Editing an antibody Fv against a Thiomicrospira isomerase

The target is 1-(5-phosphoribosyl)-5-((5-phosphoribosylamino)methylideneamino)imidazole-4-carboxamide isomerase from Thiomicrospira, possibly just one domain of it: MSSMPVVTDIKIKQKSCLLVASFNTGEVFEYSFEYLRVFSPSAEVTGHTPDQAVLQLNKQKVNIEGIVPVGNYAIQIHFNDGHNSGIYSWDTLYSLGKNYQTNWQDYLAKVAKIAQSKVENKQGQTP

The starting antibody Fv is: VH: QVQLVQSGAEVKKPGESLKISCKGSGYTFTDHAIGWVRQKPGKGLEWVGIIFPRFDFERYSPSFQGLVTFSADKSSSTAYLQWSSLQASDTAIYYCARMHLSPDESYIDVWGQGTTVTVSS VL: QSVLTQPPSASGTPGQRVTISCSGGSSNFARLNVNWYQQLPATAPKLLIYNNNKRSSGVSDRFSGSKSGTSASLAISGLQSVDEADYFCAAYNLRVSTSLFGGGTKLTVL

Predicted complex (target, then binder):
Amino acid sequence: MSSMPVVTDIKIKQKSCLLVASFNTGEVFEYSFEYLRVFSPSAEVTGHTPDQAVLQLNKQKVNIEGIVPVGNYAIQIHFNDGHNSGIYSWDTLYSLGKNYQTNWQDYLAKVAKIAQSKVENKQGQTP
Amino acid sequence: QVQLVQSGAEVKKPGESLKISCKGSGYTFTDHAIGWVRQKPGKGLEWVGIIFPRFDFERYSPSFQGLVTFSADKSSSTAYLQWSSLQASDTAIYYCARMHLSPDESYIDVWGQGTTVTVSS
Amino acid sequence: QSVLTQPPSASGTPGQRVTISCSGGSSNFARLNVNWYQQLPATAPKLLIYNNNKRSSGVSDRFSGSKSGTSASLAISGLQSVDEADYFCAAYNLRVSTSLFGGGTKLTVL
């Protein structure tokens, strides 16, 4: 068995806004374009350190305009909102696929906190 | 030796359908995107669009959106360009092109020989 | 319909150095790498120069390319009759998966 999961197949379903990746582990993951955009590994999203990460909002309608192979181990994805430099290694795709439910629930919780803070801010100061 | 071999010349009437082919050999077909380029008689090169056989991902030039369809058959290493209803203005040579794409290098490295499509009454 | 501008023709005598310009109309072009393709009469295009200044395999060192800002140039030194062809500049925009082409320059060797 290889030391790291390797993508054996990728399909981009533009009408469904889904990327589907198959791995040599036999696993198949589906990624919405929104999820890929929100969790992009780019410096624009993650920053240069973990505490610089930027919460990505309003990405429900993004689509993919460009795909660039990066060696045999990654792809670079260009979204129609001007976002670039997101290089998704096979490791990154695997981690995003494995953790999809956890990552997505954490994201939704952060979005909900922002909405709640805006309500509280209209009645007084919030952090 | 890397080659793109295209299907032979076509003579058609307006309204007819057509599917032309581009067979890659000498390389792993899914490692490269295939671009399509049109050249009308006496004119320059026009981008039609691109297909990534590895990803089933296609992008069309705005001028061609809805007018043509790309497809690829990975088992035969063949890309296709298809019209459902040809017009006289589609008369041209159509080239397939193997793309070299990376974050820092992007160009056509191999051209097919071209397929001449003539559409006339 | 080309977004890159080239002179429609150029000429020179054998042994001369000839340059062919290519310009984009926007700052987006300044960020793109330029490629050059040669099309001999009645043949498919062939890659000459990629990434602004790199020669494709098997291309004579008489061909060179350069790019500065919104302008790129193909130079052919030691001009020969076999260089008579159409020359196209191009730039592929990775963000939108689209290649831009110049209108082409017909080179005549006098």
């Amino acid at each position: 068995m290889s030391s790291m999961p390797v993508v054996t197949d990728i399909k981009i379903k533009q009408k469904s806004c889904l990327l589907v990746a198959s791995f040599n582990t036999g696993e198949v993951f589906e990624y919405s374009f929104e999820y890929l955009r929100v969790f992009s590994p780019s410096a624009e999203v993650t920053g240069h350190t973990p505490d610089q990460a930027v919460l990505q909002l309003n990405k429900q309608k993004v689509n993919i305009e460009g795909i660039v192979p990066v060696g045999n181990y990654a792809i670079q994805i260009h979204f129609n909102d001007g976002h670039n430099s997101g290089i998704y290694s096979w490791d990154t795709l695997y981690s995003l696929g494995k953790n999809y439910q956890t990552n997505w629930q954490d994201y939704l919780a952060k979005v909900a906190k922002i909405a709640q803070s805006k309500v509280e801010n209209k009645q007084g100061q919030t952090p | 030796q890397v080659q793109l071999v295209q299907s032979g010349a076509e003579v058609k009437k307006p309204g007819e359908s057509l599917k032309i082919s581009c067979k890659g050999s000498g390389y792993t077909f899914t490692d490269h995107a295939i671009g399509w380029v049109r050249q009308k008689p006496g004119k320059g090169l026009e981008w039609v669009g691109i297909i990534f056989p590895r990803f089933d991902f296609e992008r069309y030039s705005p001028s061609f959106q809805g007018l043509v369809t790309f497809s690829a058959d990975k088992s035969s290493s063949t890309a296709y360009l298809q019209w459902s209803s040809l017009q006289a203005s589609d008369t041209a040579i159509y080239y397939c092109a193997r793309m070299h794409l990376s974050p820092d290098e992007s160009y056509i490295d191999v051209w097919g020989q071209g397929t001449t499509v003539t559409v006339s009454s | 319909q080309s977004v890159l501008t080239q002179p429609p023709s150029a000429s020179g005598t054998p042994g001369q150095r000839v340059t062919i310009s290519c310009s984009g109309g926007s700052s987006n072009f300044a960020r793109l790498n330029v490629n050059w393709y040669q099309q001999l009469p009645a043949t498919a295009p062939k890659l000459l120069i990629y990434n602004n200044n790199k020669r494709s395999s098997g291309v004579s060192d008489r061909f060179s390319g350069s790019k500065s800002g919104t302008s790129a140039s193909l130079a052919i030194s030691g001009l020969q009759s076999v260089d008579e062809a159409d020359y196209f500049c191009a730039a592929y925009n990775l963000r939108v998966s689209t290649s831009l082409f110049g209108g082409g320059t017909k080179l005549t060797v006098l």

The site is mostly strand, taking in I10 to I12, E65 to V70, I75, Q76 and H78, with loop residues such as Q14, I64 and G82 to S85 alongside. Much of it is hydrophobic, and the antibody meets it with CDR-H2, CDR-H3 and CDR-L3. Antibody residues carry H: or L: for the heavy or light chain, and unprefixed residues are the target's. Numbering is sequential along each chain. All structures and outcomes here are computed predictions, and no binding has been measured.

Round 1 tries H:S102N in CDR-H3, where the serine only grazes V68 and P69. Predicted affinity decreases relative to the starting design, which stays the current lead. The asparagine grazes the same residues. Elsewhere, H:R59 gains a hydrogen bond to the E65 backbone and H:K74 is no longer close to the like charge of K11. Both changes look helpful, so the contacts don't explain the loss.

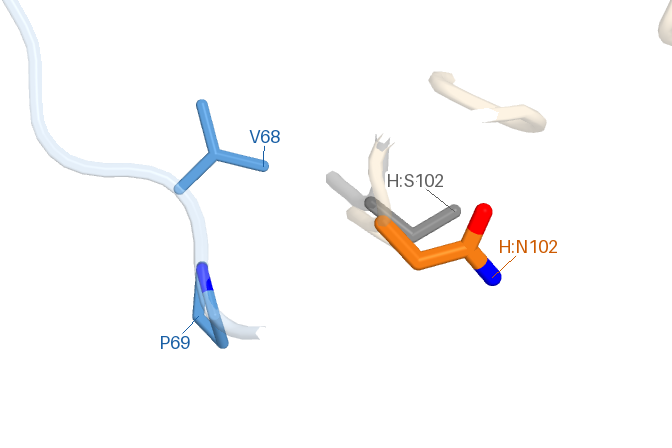
H:S102N beside target V68 and P69, with the old side chain gray, the new one orange and target residues blue. Only one of the repeated predictions is pictured each time, with dashes for its possible hydrogen bonds; the text goes by what most predictions agree on, which may be fewer bonds.

Round 2 is L:V96Y, at a CDR-L3 valine that just brushes E65. The variant is a much poorer predicted binder and is dropped. The tyrosine does lie against E65, which also gains a salt bridge from L:R95 and a hydrogen bond to its backbone from H:R59, while H:P103 reaches Q76. Perhaps fitting in the large ring strains the loop, but the added contacts alone give no reason for the decline.

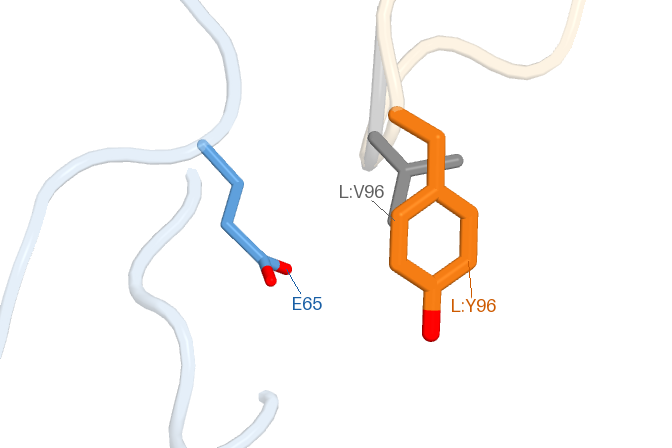
L:V96Y with target E65.

Round 3 moves to CDR-H2 with H:F57N. This phenylalanine rests against I12, Q14, I64, E65 and I67. The modelled interaction gets far weaker, and the edit is rejected. The variant has no reliable placement on the target, so its contacts can't be read. A small polar amide is probably a poor match for the isoleucines that the ring covers.

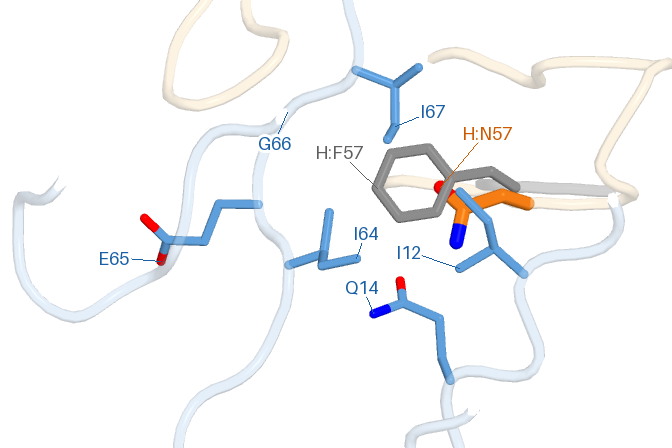
H:F57N laid onto the earlier design's pose, with target I12, Q14 and I64 to I67.

Round 4 puts serine in place of the same ring, H:F57S, facing that patch around I12, I64 and I67. The result is a large predicted loss, again without a trustworthy pose. Serine would leave most of the ring's space empty, so the current lead keeps its phenylalanine.

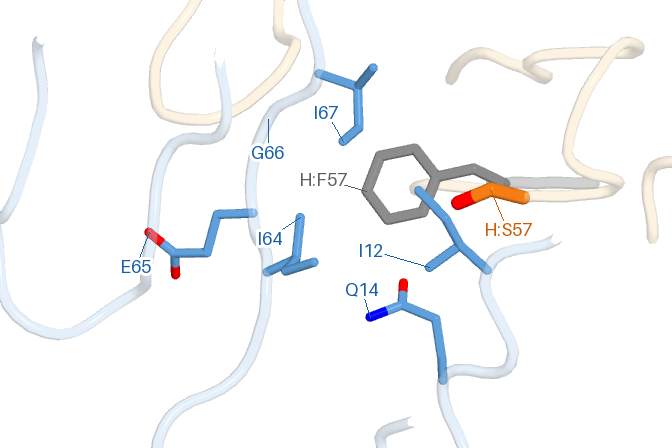
H:F57S on the earlier design's pose, near target I12, Q14 and I64 to I67.

In round 5, H:H100K replaces a CDR-H3 histidine that makes no consistent contact with the target. The variant is a better predicted binder and becomes the current lead. The lysine makes no consistent contact either. An effect on loop shape or overall charge is possible, but the contacts don't account for the gain.

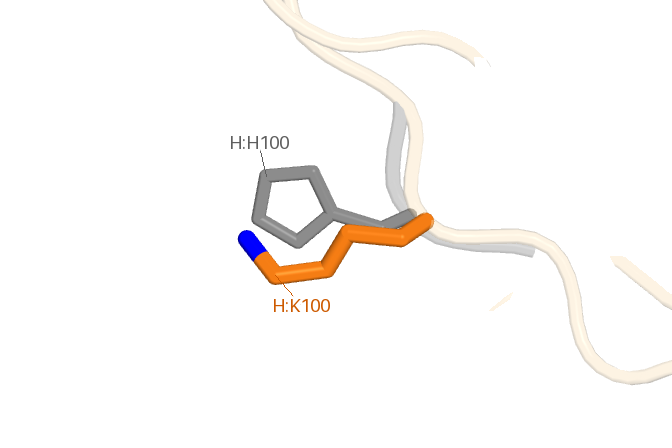
H:H100K, with no target residue close enough to be drawn.

Round 6, now on the H:H100K background, tests L:L94T at a CDR-L3 leucine that sits against V68. Predicted affinity is about unchanged, and the edit is not carried forward. Threonine keeps the V68 contact, which suggests that a shorter branched side chain is enough here.

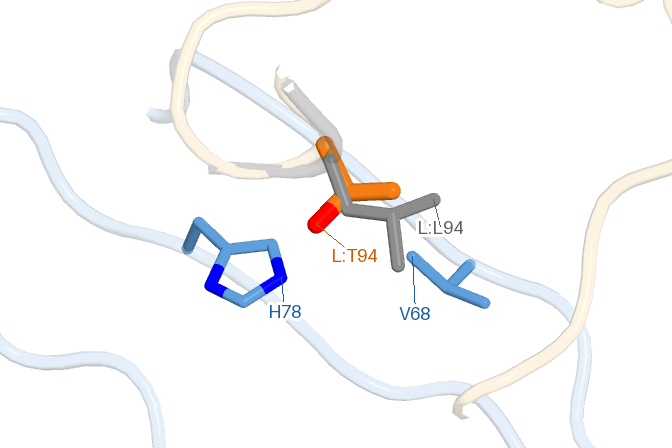
L:L94T with target V68 and H78.

Round 7 is H:F57V, offering a small hydrophobic side chain to the I12, Q14, I64, E65 and I67 surface that the ring touches. Predicted affinity decreases sharply, so the current lead stands. No dependable pose emerges. Hydrophobic character alone seems insufficient, probably because valine lacks the ring's reach and flat face.

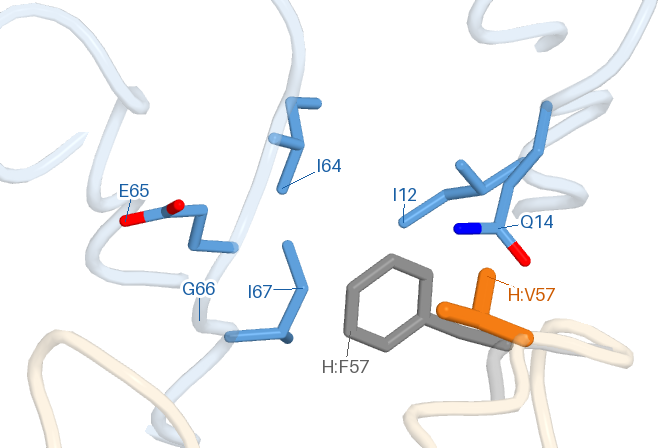
H:F57V placed on the earlier design's pose, with target I12, Q14 and I64 to I67.

Round 8, H:F57Y, keeps the ring that lies among I12, I64 and I67 and adds a hydroxyl at its tip. This is a far poorer predicted binder and is set aside. Its position on the target is uncertain. A plausible reading is that the tip has neither room nor a hydrogen-bonding partner for the hydroxyl.

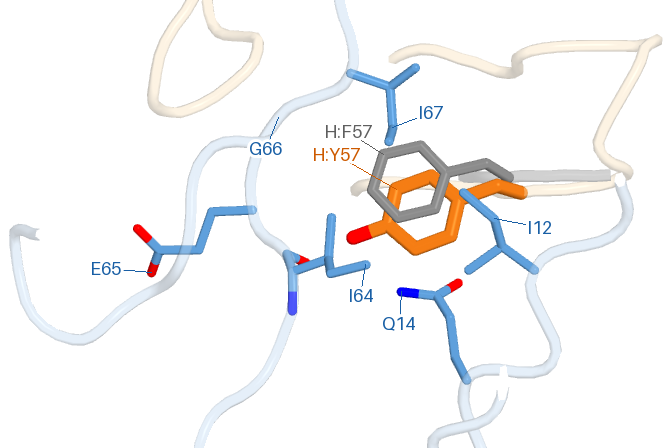
H:F57Y overlaid on the earlier design's pose, with target I12, Q14 and I64 to I67.

Round 9 tries H:R59S in CDR-H2, where the arginine lies against E65 and forms a salt bridge with it. The modelled interaction gets stronger, making H:H100K + H:R59S the current lead. The serine has only a glancing contact with E65, and the salt bridge is gone. An exposed charge pair can be worth little once the costs of shedding water and ordering a long side chain are paid. That may apply here, though the contacts don't establish the cause.

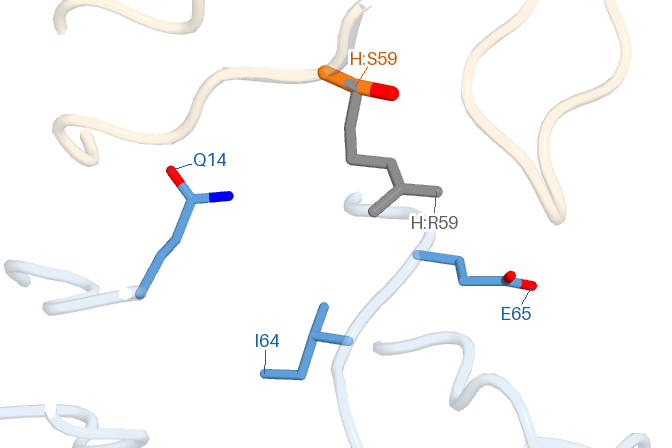
H:R59S with target Q14, I64 and E65.

Round 10 is H:F55W. This CDR-H2 phenylalanine nestles against I10, I12, I67 and I75, and its backbone hydrogen-bonds to the backbone of I12. A large predicted loss follows, and the edit is discarded. The variant can't be placed with confidence. The isoleucine cluster probably fits a phenyl ring closely, and a bulkier indole could also pull the backbone bond out of line.

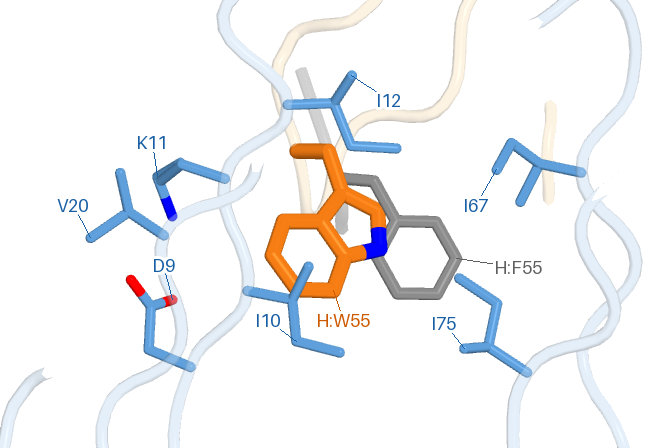
H:F55W laid onto the earlier design's pose, with target D9 to I12, V20, I67 and I75.

Round 11, H:F57W, enlarges the other ring, the one spanning I12, Q14, I64, E65 and I67. The modelled interaction is much weaker, leaving the current lead in place. Here too the pose is unreliable. Together with the tyrosine result, this suggests that an aromatic side chain needs the right size and shape to suit this spot.

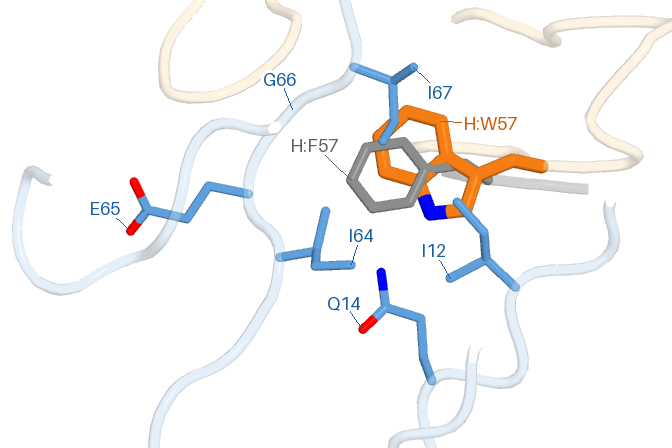
H:F57W with target I12, Q14 and I64 to I67.

Round 12 tests H:F55V, shrinking the side chain that contacts I10, I12, I67 and I75. Predicted affinity decreases steeply, and the phenylalanine stays. There is no convincing pose to inspect, but valine is probably too short to fill the cluster. With both a larger and a smaller replacement faring badly, a close fit is the likeliest requirement.

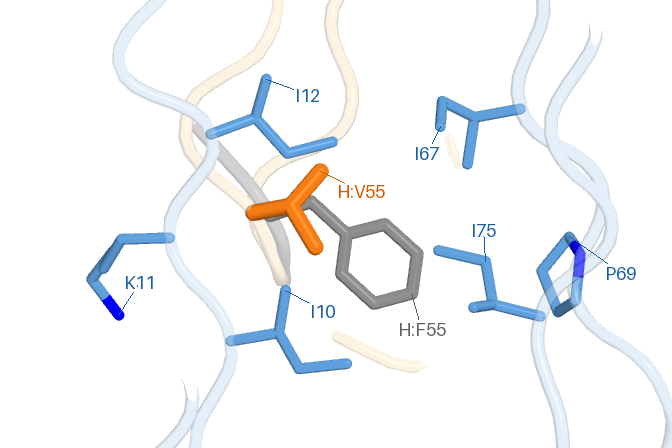
H:F55V on the earlier design's pose, with target I10 to I12, I67, P69 and I75.

Round 13 is H:F57L, an aliphatic stand-in for the ring against I12, I64, I67 and their polar neighbors. It brings a large predicted loss and is not kept. The variant finds no well-defined pose. Leucine comes closer to phenylalanine's size than valine does, but its branched end presumably can't reproduce the flat contact.

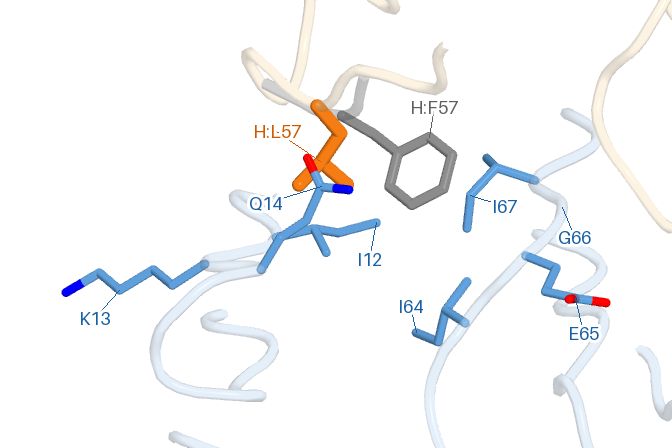
H:F57L placed on the earlier design's pose, with target I12 to Q14 and I64 to I67.

Round 14 tries L:L94V at the leucine touching V68. The modelled interaction is about as strong as before, so the current lead is retained. Valine contacts both V68 and H78, while L:R95 loses a hydrogen bond to the backbone of target H83. These changes may offset each other, or, as threonine also suggests, the position may simply be tolerant.

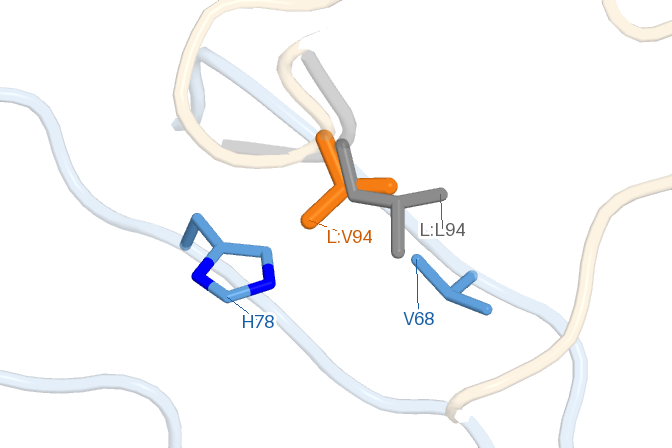
L:L94V with target V68 and H78.

The best design overall is H:H100K + H:R59S, a better predicted binder than the start, with a confidently modelled interface: VH: QVQLVQSGAEVKKPGESLKISCKGSGYTFTDHAIGWVRQKPGKGLEWVGIIFPRFDFESYSPSFQGLVTFSADKSSSTAYLQWSSLQASDTAIYYCARMKLSPDESYIDVWGQGTTVTVSS VL: QSVLTQPPSASGTPGQRVTISCSGGSSNFARLNVNWYQQLPATAPKLLIYNNNKRSSGVSDRFSGSKSGTSASLAISGLQSVDEADYFCAAYNLRVSTSLFGGGTKLTVL

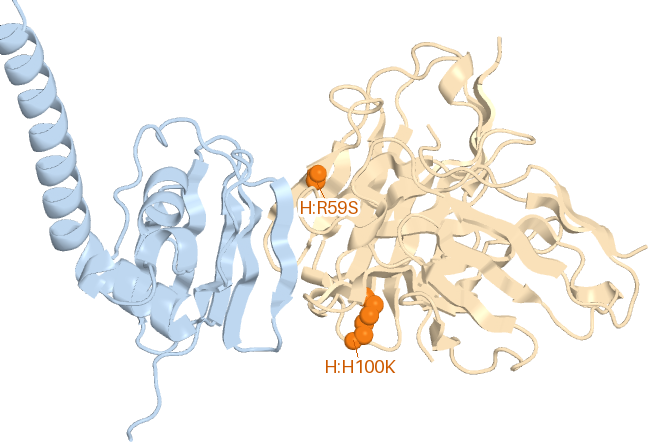
The final complex, with the target pale blue, the binder pale orange and the side chains that differ from the start as orange spheres.

The predictions favor a binder built around two phenylalanines in CDR-H2. H:F55 fills the cluster of I10, I12, I67 and I75 and pairs its backbone with I12, while H:F57 covers I12, Q14, I64, E65 and I67. Every replacement tried at either position, whether smaller, larger or more polar, gives a large predicted loss.

Around them in the final model, H:F52 touches I67, H:D56 touches K11, and H:P103 lies against V68 and V70. L:R95 rests on H78, and hydrogen bonds involving backbone atoms link H:E58 to Q14, L:R95 to H83 and L:S97 to E65. None of these antibody positions was edited, so their individual worth is unknown.

At the edges, the predictions favor serine over arginine at H:59, despite the lost E65 salt bridge, and lysine over histidine at H:100, which has no consistent target contact. Leucine, threonine and valine serve about equally at L:94 against V68. They argue against asparagine at H:102 and strongly against tyrosine at L:96, where extra contacts come with lower predicted affinity.